# Mutating a minibinder against a dehydratase medium subunit

The target, a dehydratase medium subunit from Clostridiaceae: MKINYGNQQPAIHIYYSSLGITPSLFSQMLFGMEEESVPYLVQSQDEKSALKLGYLAAEDSSLGVGVGIGEDGTVILHYKKLKEDEPLFQIHLQRDMQKLRQLGANGARLVKGIPFKDLEEQESERDTQEESVTREDMALLVAKVLSKMKEIV

The starting binder, 94 residues long: GRASILAGITTFIPVAFLGFPEGTPVDDVVQVLQGNGYLEDSREYFKRLARESDDTEEEKADLLEKIDQIFAAMKDELVDLQVKDELKKNRRRQ

Here is the predicted structure of the unmutated complex.
Amino acid sequence: MKINYGNQQPAIHIYYSSLGITPSLFSQMLFGMEEESVPYLVQSQDEKSALKLGYLAAEDSSLGVGVGIGEDGTVILHYKKLKEDEPLFQIHLQRDMQKLRQLGANGARLVKGIPFKDLEEQESERDTQEESVTREDMALLVAKVLSKMKEIV
Amino acid sequence: GRASILAGITTFIPVAFLGFPEGTPVDDVVQVLQGNGYLEDSREYFKRLARESDDTEEEKADLLEKIDQIFAAMKDELVDLQVKDELKKNRRRQ
């Protein structure tokens, strides 16, 4: 039995619509999270929208990471720092069944802060030219950390 | 003691993040700093220095906690960079 005390148990929250969705449909995603050694909490909700479920799950998670699985089979991995309508990853249970394990792993990797697996690995050559750092980006990052350090010490 | 350790961390931060050449892929930065354990190893190094210092036990405990908080802030900023990169990838796929 999973216990949900809000922010008492660190876990990725996985909220699924009670309308037509059962956990057996996304067990591969759970294996992905287990492979990365990050705990999860699975709970049904009366909400139909994957987007709303994912956002609520992320907000309720002390780890800030949530998954929503809507009645239409949409699977959304969300992060509490993101705008509600701009989720991090979105796939579909049936059309993207082969990606469920990688999606679960990416939820855990977000918690750990390590590189994501490429969900488009088989079909997308276009992802090979992804974003790179600028000196300005890294200088801003450094400035933010040093400012936070001054608050801490 | 405390002052020298904090000065070391202050120097470490720009060295760690500004050492990547312009144009380095975001995933490579994340891999080196987090995936390969560079930040975690460095956190443990500064914590060892704190434990071995001449400071009182109360001062050591405070410093260990502050080292953890500083390194958590570095992780948070790196996660933000990683998430921003992924959102840009998402926009291209649409």
């Amino acid at each position: 039995m999973k216990i949900n005390y809000g922010n008492q148990q660190p876990a990725i929250h996985i909220y699924y619509s009670s309308l037509g969705i059962t956990p057996s449909l996304f067990s591969q995603m759970l294996f992905g999270m287990e492979e990365e050694s990050v705990p999860y909490l699975v709970q049904s909700q009366d909400e139909k929208s994957a987007l709303k479920l994912g956002y609520l799950a992320a907000e309720d998670s002390s780890l800030g990471v949530g998954v929503g699985i809507g009645e239409d089979g949409t699977v959304i991995l969300h992060y509490k720092k993101l705008k509600e309508d701009e989720p991090l990853f979105q796939i579909h249970l049936q059309r993207d069944m082969q990606k469920l394990r990688q999606l679960g792993a990416n939820g855990a990797r977000l918690v750990k802060g390590i590189p994501f697996k490429d969900l488009e690995e088989q079909e997308s050559e276009r992802d090979t030219q992804e974003e790179s750092v600028t000196r300005e980006d890294m200088a801003l990052l450094v400035a933010k950390v040093l400012s936070k350090m001054k608050e801490i010490v | 003691g405390r002052a020298s350790i904090l000065a070391g961390i202050t120097t470490f931060i720009p060295v760690a993040f500004l050492g990547f050449p312009e144009g380095t892929p975001v995933d490579d930065v994340v891999q080196v700093l987090q995936g390969n354990g560079y930040l975690e190893d460095s956190r443990e190094y500064f914590k060892r220095l704190a434990r071995e210092s001449d400071d009182t036990e109360e001062e050591k405990a405070d410093l260990l906690e502050k080292i953890d908080q500083i390194f958590a802030a570095m992780k948070d900023e790196l996660v933000d960079l990683q998430v921003k990169d992924e959102l840009k990838k998402n926009r291209r796929r649409q």

The binder's first helix and the early part of its fourth lie against a target helix bearing the nonpolar residues M138, L141, V142, V145, L146 and M149. Binder residues 23 to 26 pair with the backbone of a target loop at E131 and V133. The second helix meets target I114 and P115, and the rest of the fourth crosses target Y79, L88 and F116.

All structures and binding effects here are computed rather than measured. Each step mutates the current lead, the best design so far.

## Step 1: V79I

Would we expect the V79I variant to bind less well than the starting design?

Prediction: No, comparable binding is expected.

In the binder's fourth helix, V79 rests against target Y79. Isoleucine, one carbon larger, keeps that contact and also reaches target G113, to no evident benefit. Valine stays.

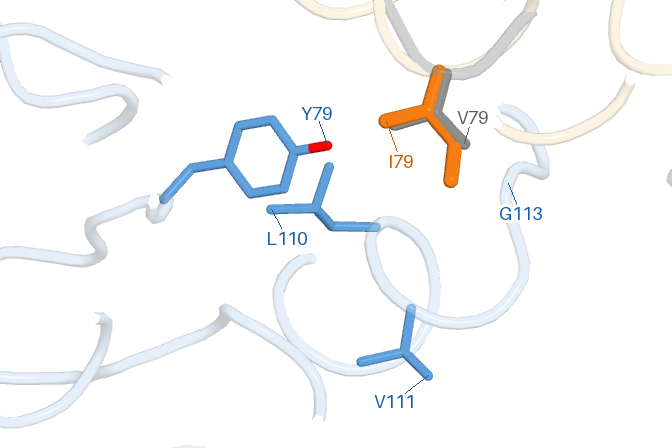
V79I beside target Y79, L110, V111 and G113, with the old side chain gray, the new one orange and the target blue. Only one of the repeated predictions is pictured each time, with dashes for its possible hydrogen bonds; a bond that most other predictions lack is treated as absent in the text.

## Step 2: K75H and Q82H

Which better describes the K75H and Q82H variant, a stronger binder than the current lead or a weaker one?

Prediction: A weaker binder, as modelled.

Both sites are in the fourth helix. Histidine 75 preserves lysine's hydrogen bond to the target V111 backbone and its contact with K112. Histidine 82 lies against target P115 and F116 but loses glutamine's hydrogen bond to the I114 backbone. That loss is a plausible cause, though this pair cannot establish it. Neither mutation is kept.

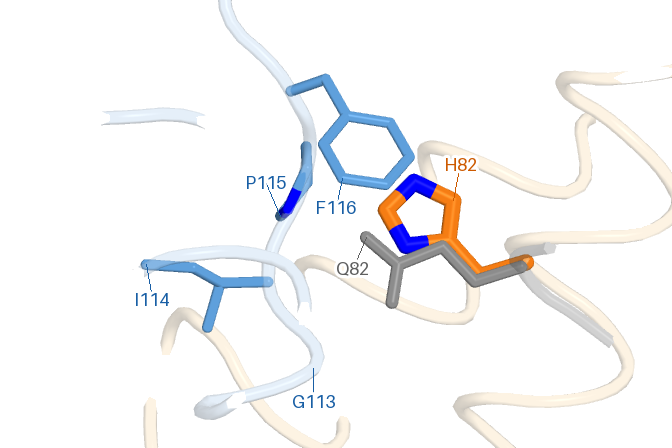
Q82H beside target G113, I114, P115 and F116.

## Step 3: D85S and N90Q

If the binder carried D85S and N90Q, would its binding get stronger?

Prediction: Yes, it is predicted to get stronger.

These fourth-helix positions keep their partners: 85 touches target E131, and 90 hydrogen-bonds to the target L88 backbone. Elsewhere, binder R93 gains a salt bridge to target D118 and binder D27 meets target P115, while binder L87 leaves target L82 and E86.

Serine may relieve repulsion from the acidic target E131, or the longer glutamine may make its bond more comfortably. Neither is tested alone, and both enter the current lead.

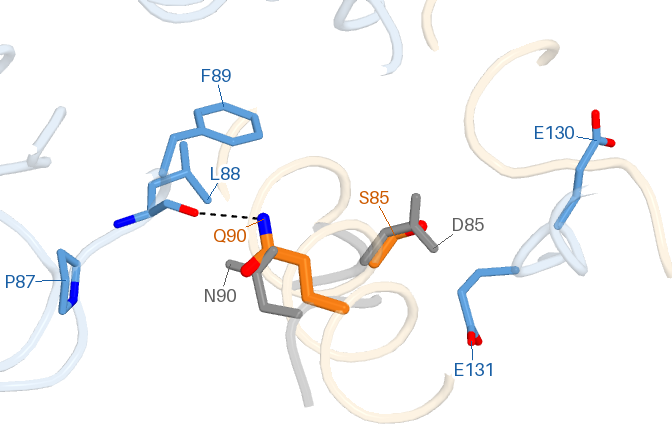
N90Q and D85S with target P87, L88, F89, E130 and E131.

## Step 4: T10G and P14Y

Do T10G and P14Y compromise binding relative to the current lead?

Prediction: No, the computed binding matches it.

In the first helix, position 10 only grazes target L146 and M149, as threonine or glycine. Tyrosine 14 keeps proline's contact with target V142 and adds L146, while binder R93 loses touch with target E120. The nonpolar surface seems to accommodate an aromatic ring, but the pair is not carried forward.

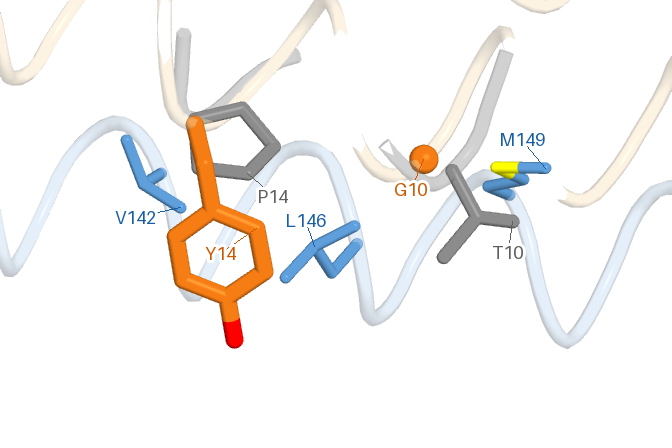
P14Y and T10G facing target V142, L146 and M149.

## Step 5: P14R

Does P14R improve or worsen binding to the target?

Prediction: It worsens modelled binding by a wide margin.

Proline sits against target V142, whereas arginine only brushes V142 and L146. Binder D27 also loses target P115, though binder D80 gains packing against target K81. A charged group is probably a poor fit for this greasy patch, which offers it no polar partner. Proline stays.

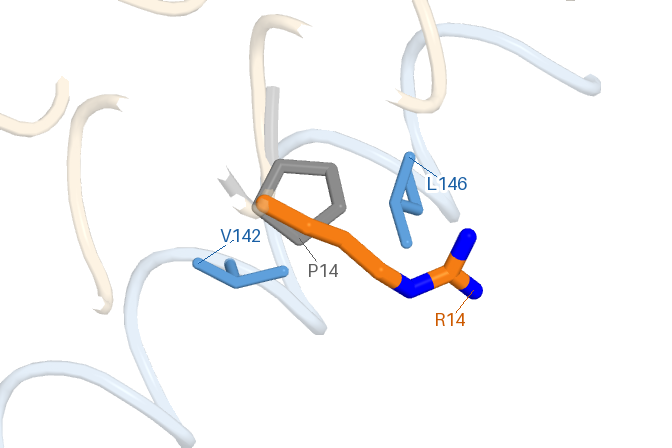
P14R near target V142 and L146.

## Step 6: K75H

Would we expect the variant with K75H alone to bind less well than the current lead?

Prediction: No, similar binding is expected.

Histidine again holds the target V111 backbone and touches K112, as lysine does, and binder K66 picks up a hydrogen bond to the target I152 backbone. This points toward Q82H as the trouble in step 2, although the lead has changed since then. K75H is not adopted here.

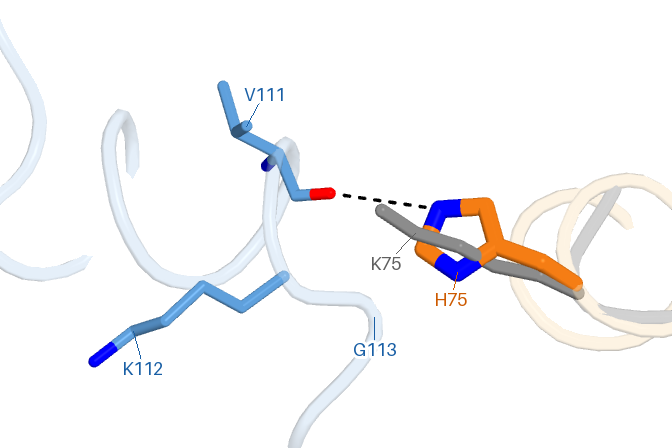
K75H beside target V111, K112 and G113.

## Step 7: T24D and Q31L

Is the T24D and Q31L variant a stronger binder than the current lead, or a weaker one?

Prediction: Neither; it is modelled as equivalent.

Binder loop residue 24 bonds to target V133 backbone to backbone, which likely explains why its side chain can change. In the second helix, leucine 31 makes less contact with target P115 than glutamine does. Binder K66 again gains its bond to target I152. Both mutations are set aside.

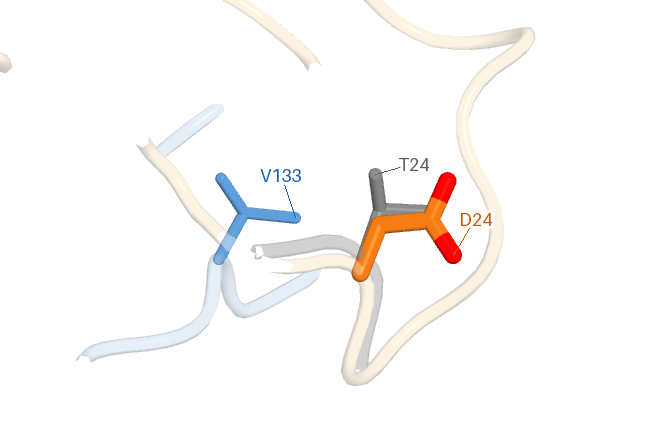
T24D next to target V133.

## Step 8: R2K and L78Y

With R2K and L78Y, would the binder hold the target more tightly?

Prediction: No, its predicted binding weakens sharply.

In the first helix, position 2 gives up a faint contact with target V153. In the fourth, L78 skims target L141, while the tyrosine lies against target G113 instead. Binder Q34 gains target I114, but binder Q31 and V79 lose target P115 and Y79, respectively. The bulky ring may unsettle nearby packing, though R2K cannot be cleared of blame. Both are dropped.

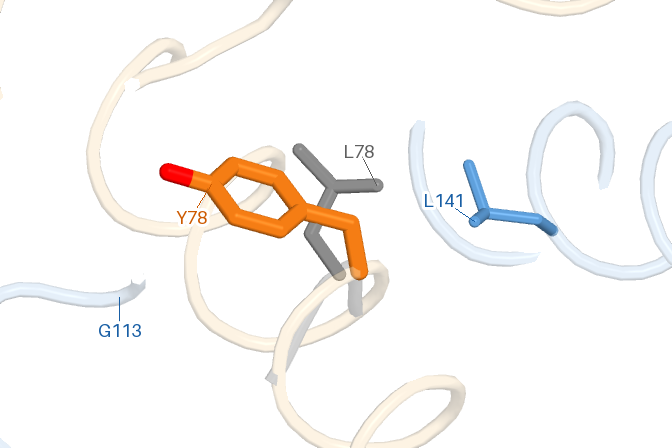
L78Y with target G113 and L141.

## Step 9: E22K and A73E

Do E22K and A73E compromise binding?

Prediction: No, modelled binding is level with the current lead.

In the binder loop, E22 touches target T134 and hydrogen-bonds to the R135 backbone. Lysine loses both interactions, though binder G23 gains a hydrogen bond to target S132. In the fourth helix, glutamate 73 adds a salt bridge to alanine's contact with target K148. Gains and losses may cancel, or each may matter little. The lead is unchanged.

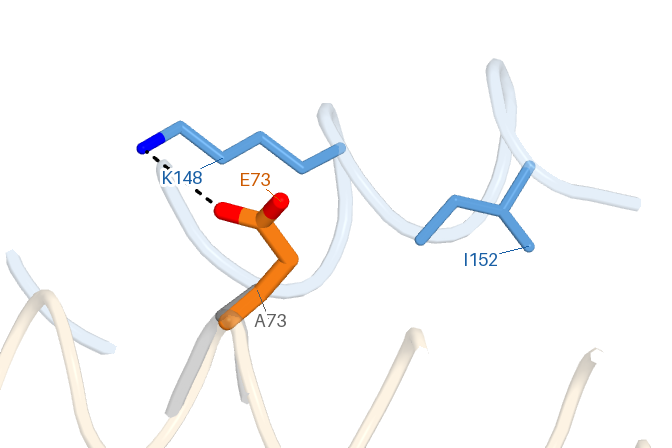
A73E beside target K148 and I152.

## Step 10: R92F

Can we tell whether R92F improves or worsens binding to the target?

Prediction: Neither; it looks neutral in the model.

Near the end of the fourth helix, R92 forms a salt bridge with target E131 and a hydrogen bond to the Q129 backbone. Phenylalanine makes no lasting contact with the target. Those polar links apparently add little, perhaps because water competes for them. Arginine remains.

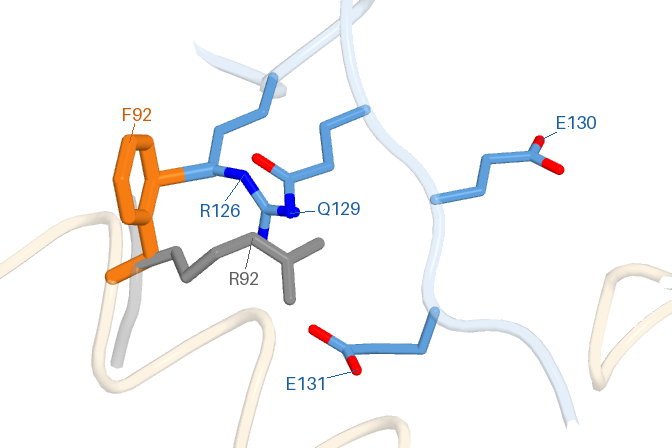
R92F with target R126, Q129, E130 and E131.

## Step 11: Q82N

Should we expect the Q82N variant to bind less well than the current lead?

Prediction: No, better binding is expected.

Asparagine keeps the amide on a side chain one carbon shorter. It still hydrogen-bonds to the target I114 backbone and rests on F116, and binder D80 gains a hydrogen bond to target Y79. That extra bond also appears in step 2, so it is no guarantee of improvement. The shorter amide may seat the helix better while preserving the backbone bond that histidine loses. Q82N joins the lead.

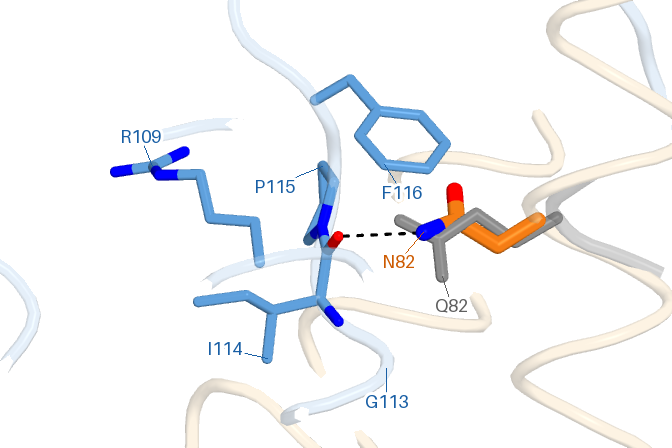
Q82N among target R109, G113, I114, P115 and F116.

## Step 12: T11E and K75H

Do T11E and K75H give a stronger binder than the current lead, or a weaker one?

Prediction: A stronger one, as computed.

Position 11, in the first helix, has no persistent target contact before or after. Histidine 75 keeps its links to target V111 and K112 and now reaches target M1, while binder I13 gains packing against target V142. K75H alone is neutral in step 6, so the gain could come from T11E, from the pairing, or from histidine behaving differently alongside binder N82. The contacts do not settle it. Both are kept.

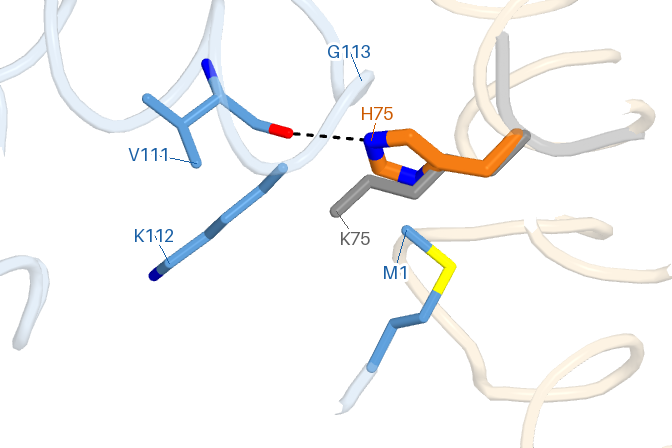
K75H with target M1, V111, K112 and G113.

## Step 13: I9Q and P14D

If the binder carried I9Q and P14D, would binding strengthen?

Prediction: No, it is predicted to weaken greatly.

Binder I9 lies against target M149, and P14 by now only skims target V142. Neither replacement holds a contact, and the binder shifts. Its L6, I13 and F17 lose target M149, V145 and M138, respectively. New contacts, including a salt bridge from binder K89 to target D118, do not compensate. Polar groups probably disrupt the first helix's nonpolar face, echoing P14R, though each mutation's share is unknown. Both are discarded.

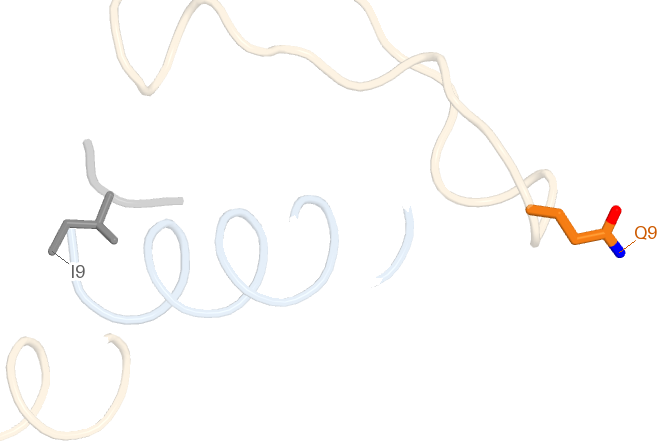
I9Q, with the old binder laid onto the new pose and no target residue close enough to draw.

## Step 14: V79I

Does V79I compromise binding in the current lead?

Prediction: No, predicted binding holds steady.

Isoleucine touches target Y79 just as valine does, this time without packing against target G113. The two branched side chains look interchangeable in both backgrounds, and valine stays.

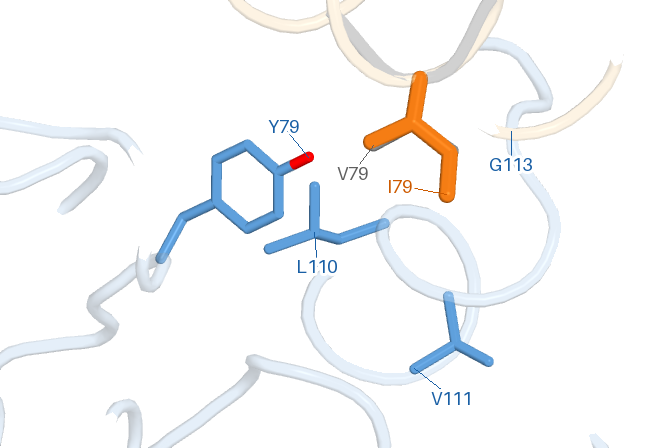
V79I near target Y79, L110, V111 and G113.

## Step 15: D27S and N82Q

Do D27S and N82Q improve or worsen binding?

Prediction: They worsen computed binding substantially.

In the second helix, position 27 trades contact with target P115 for a hydrogen bond to target E130. Glutamine 82 keeps asparagine's contacts and adds target P115 and a bond to the F116 backbone. Meanwhile, binder L18 and Q34 lose hydrogen bonds to target R135 and K112, respectively. Undoing Q82N probably contributes, despite the added contacts, and D27S may too. Neither is kept.

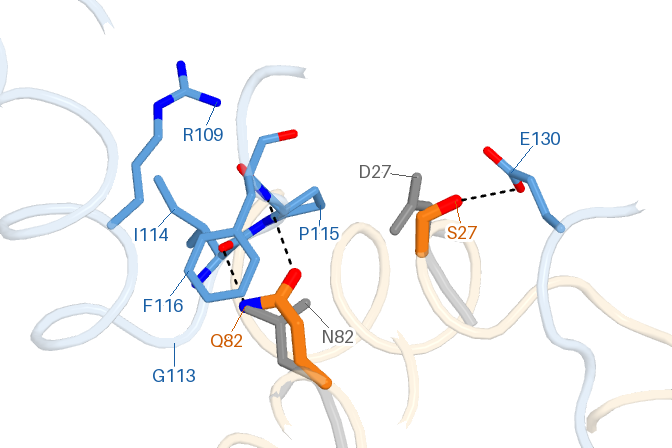
N82Q and D27S with target R109, G113, I114, P115, F116 and E130.

## The final design: T11E, K75H, Q82N, D85S and N90Q

The best design is the lead from step 12, predicted to bind far better than the start, with a confidently modelled interface.

Its sequence: GRASILAGITEFIPVAFLGFPEGTPVDDVVQVLQGNGYLEDSREYFKRLARESDDTEEEKADLLEKIDQIFAAMHDELVDLNVKSELKKQRRRQ

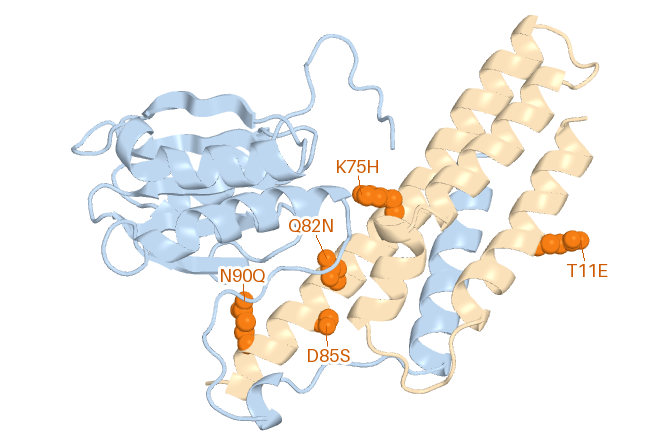
The final complex, with the target pale blue, the binder pale orange and side chains that differ from the start as orange spheres.

## What this target wants

The predictions favor a nonpolar face against the target helix running from M138 to M149, supplied by binder L6, I9, I13, F17, L18, I70 and M74. Position 14 accepts proline or, alongside T10G, tyrosine. Both variants that put a charge there are predicted to fare much worse.

At binder position 82, the predictions favor asparagine, a short amide that bonds to the target I114 backbone. Serine 85 with glutamine 90 is favored as a pair, as is glutamate 11 with histidine 75. Valine or isoleucine suits position 79, and the binder loop holds target V133 through its backbone.

The predictions argue against polar substitutions on the first helix's contact face and, less certainly because they come in pairs, against histidine at 82, tyrosine at 78 and serine at 27. Extra contacts alone are a poor guide: variants that add a salt bridge at binder position 73 or remove one at 92 leave predicted binding about the same.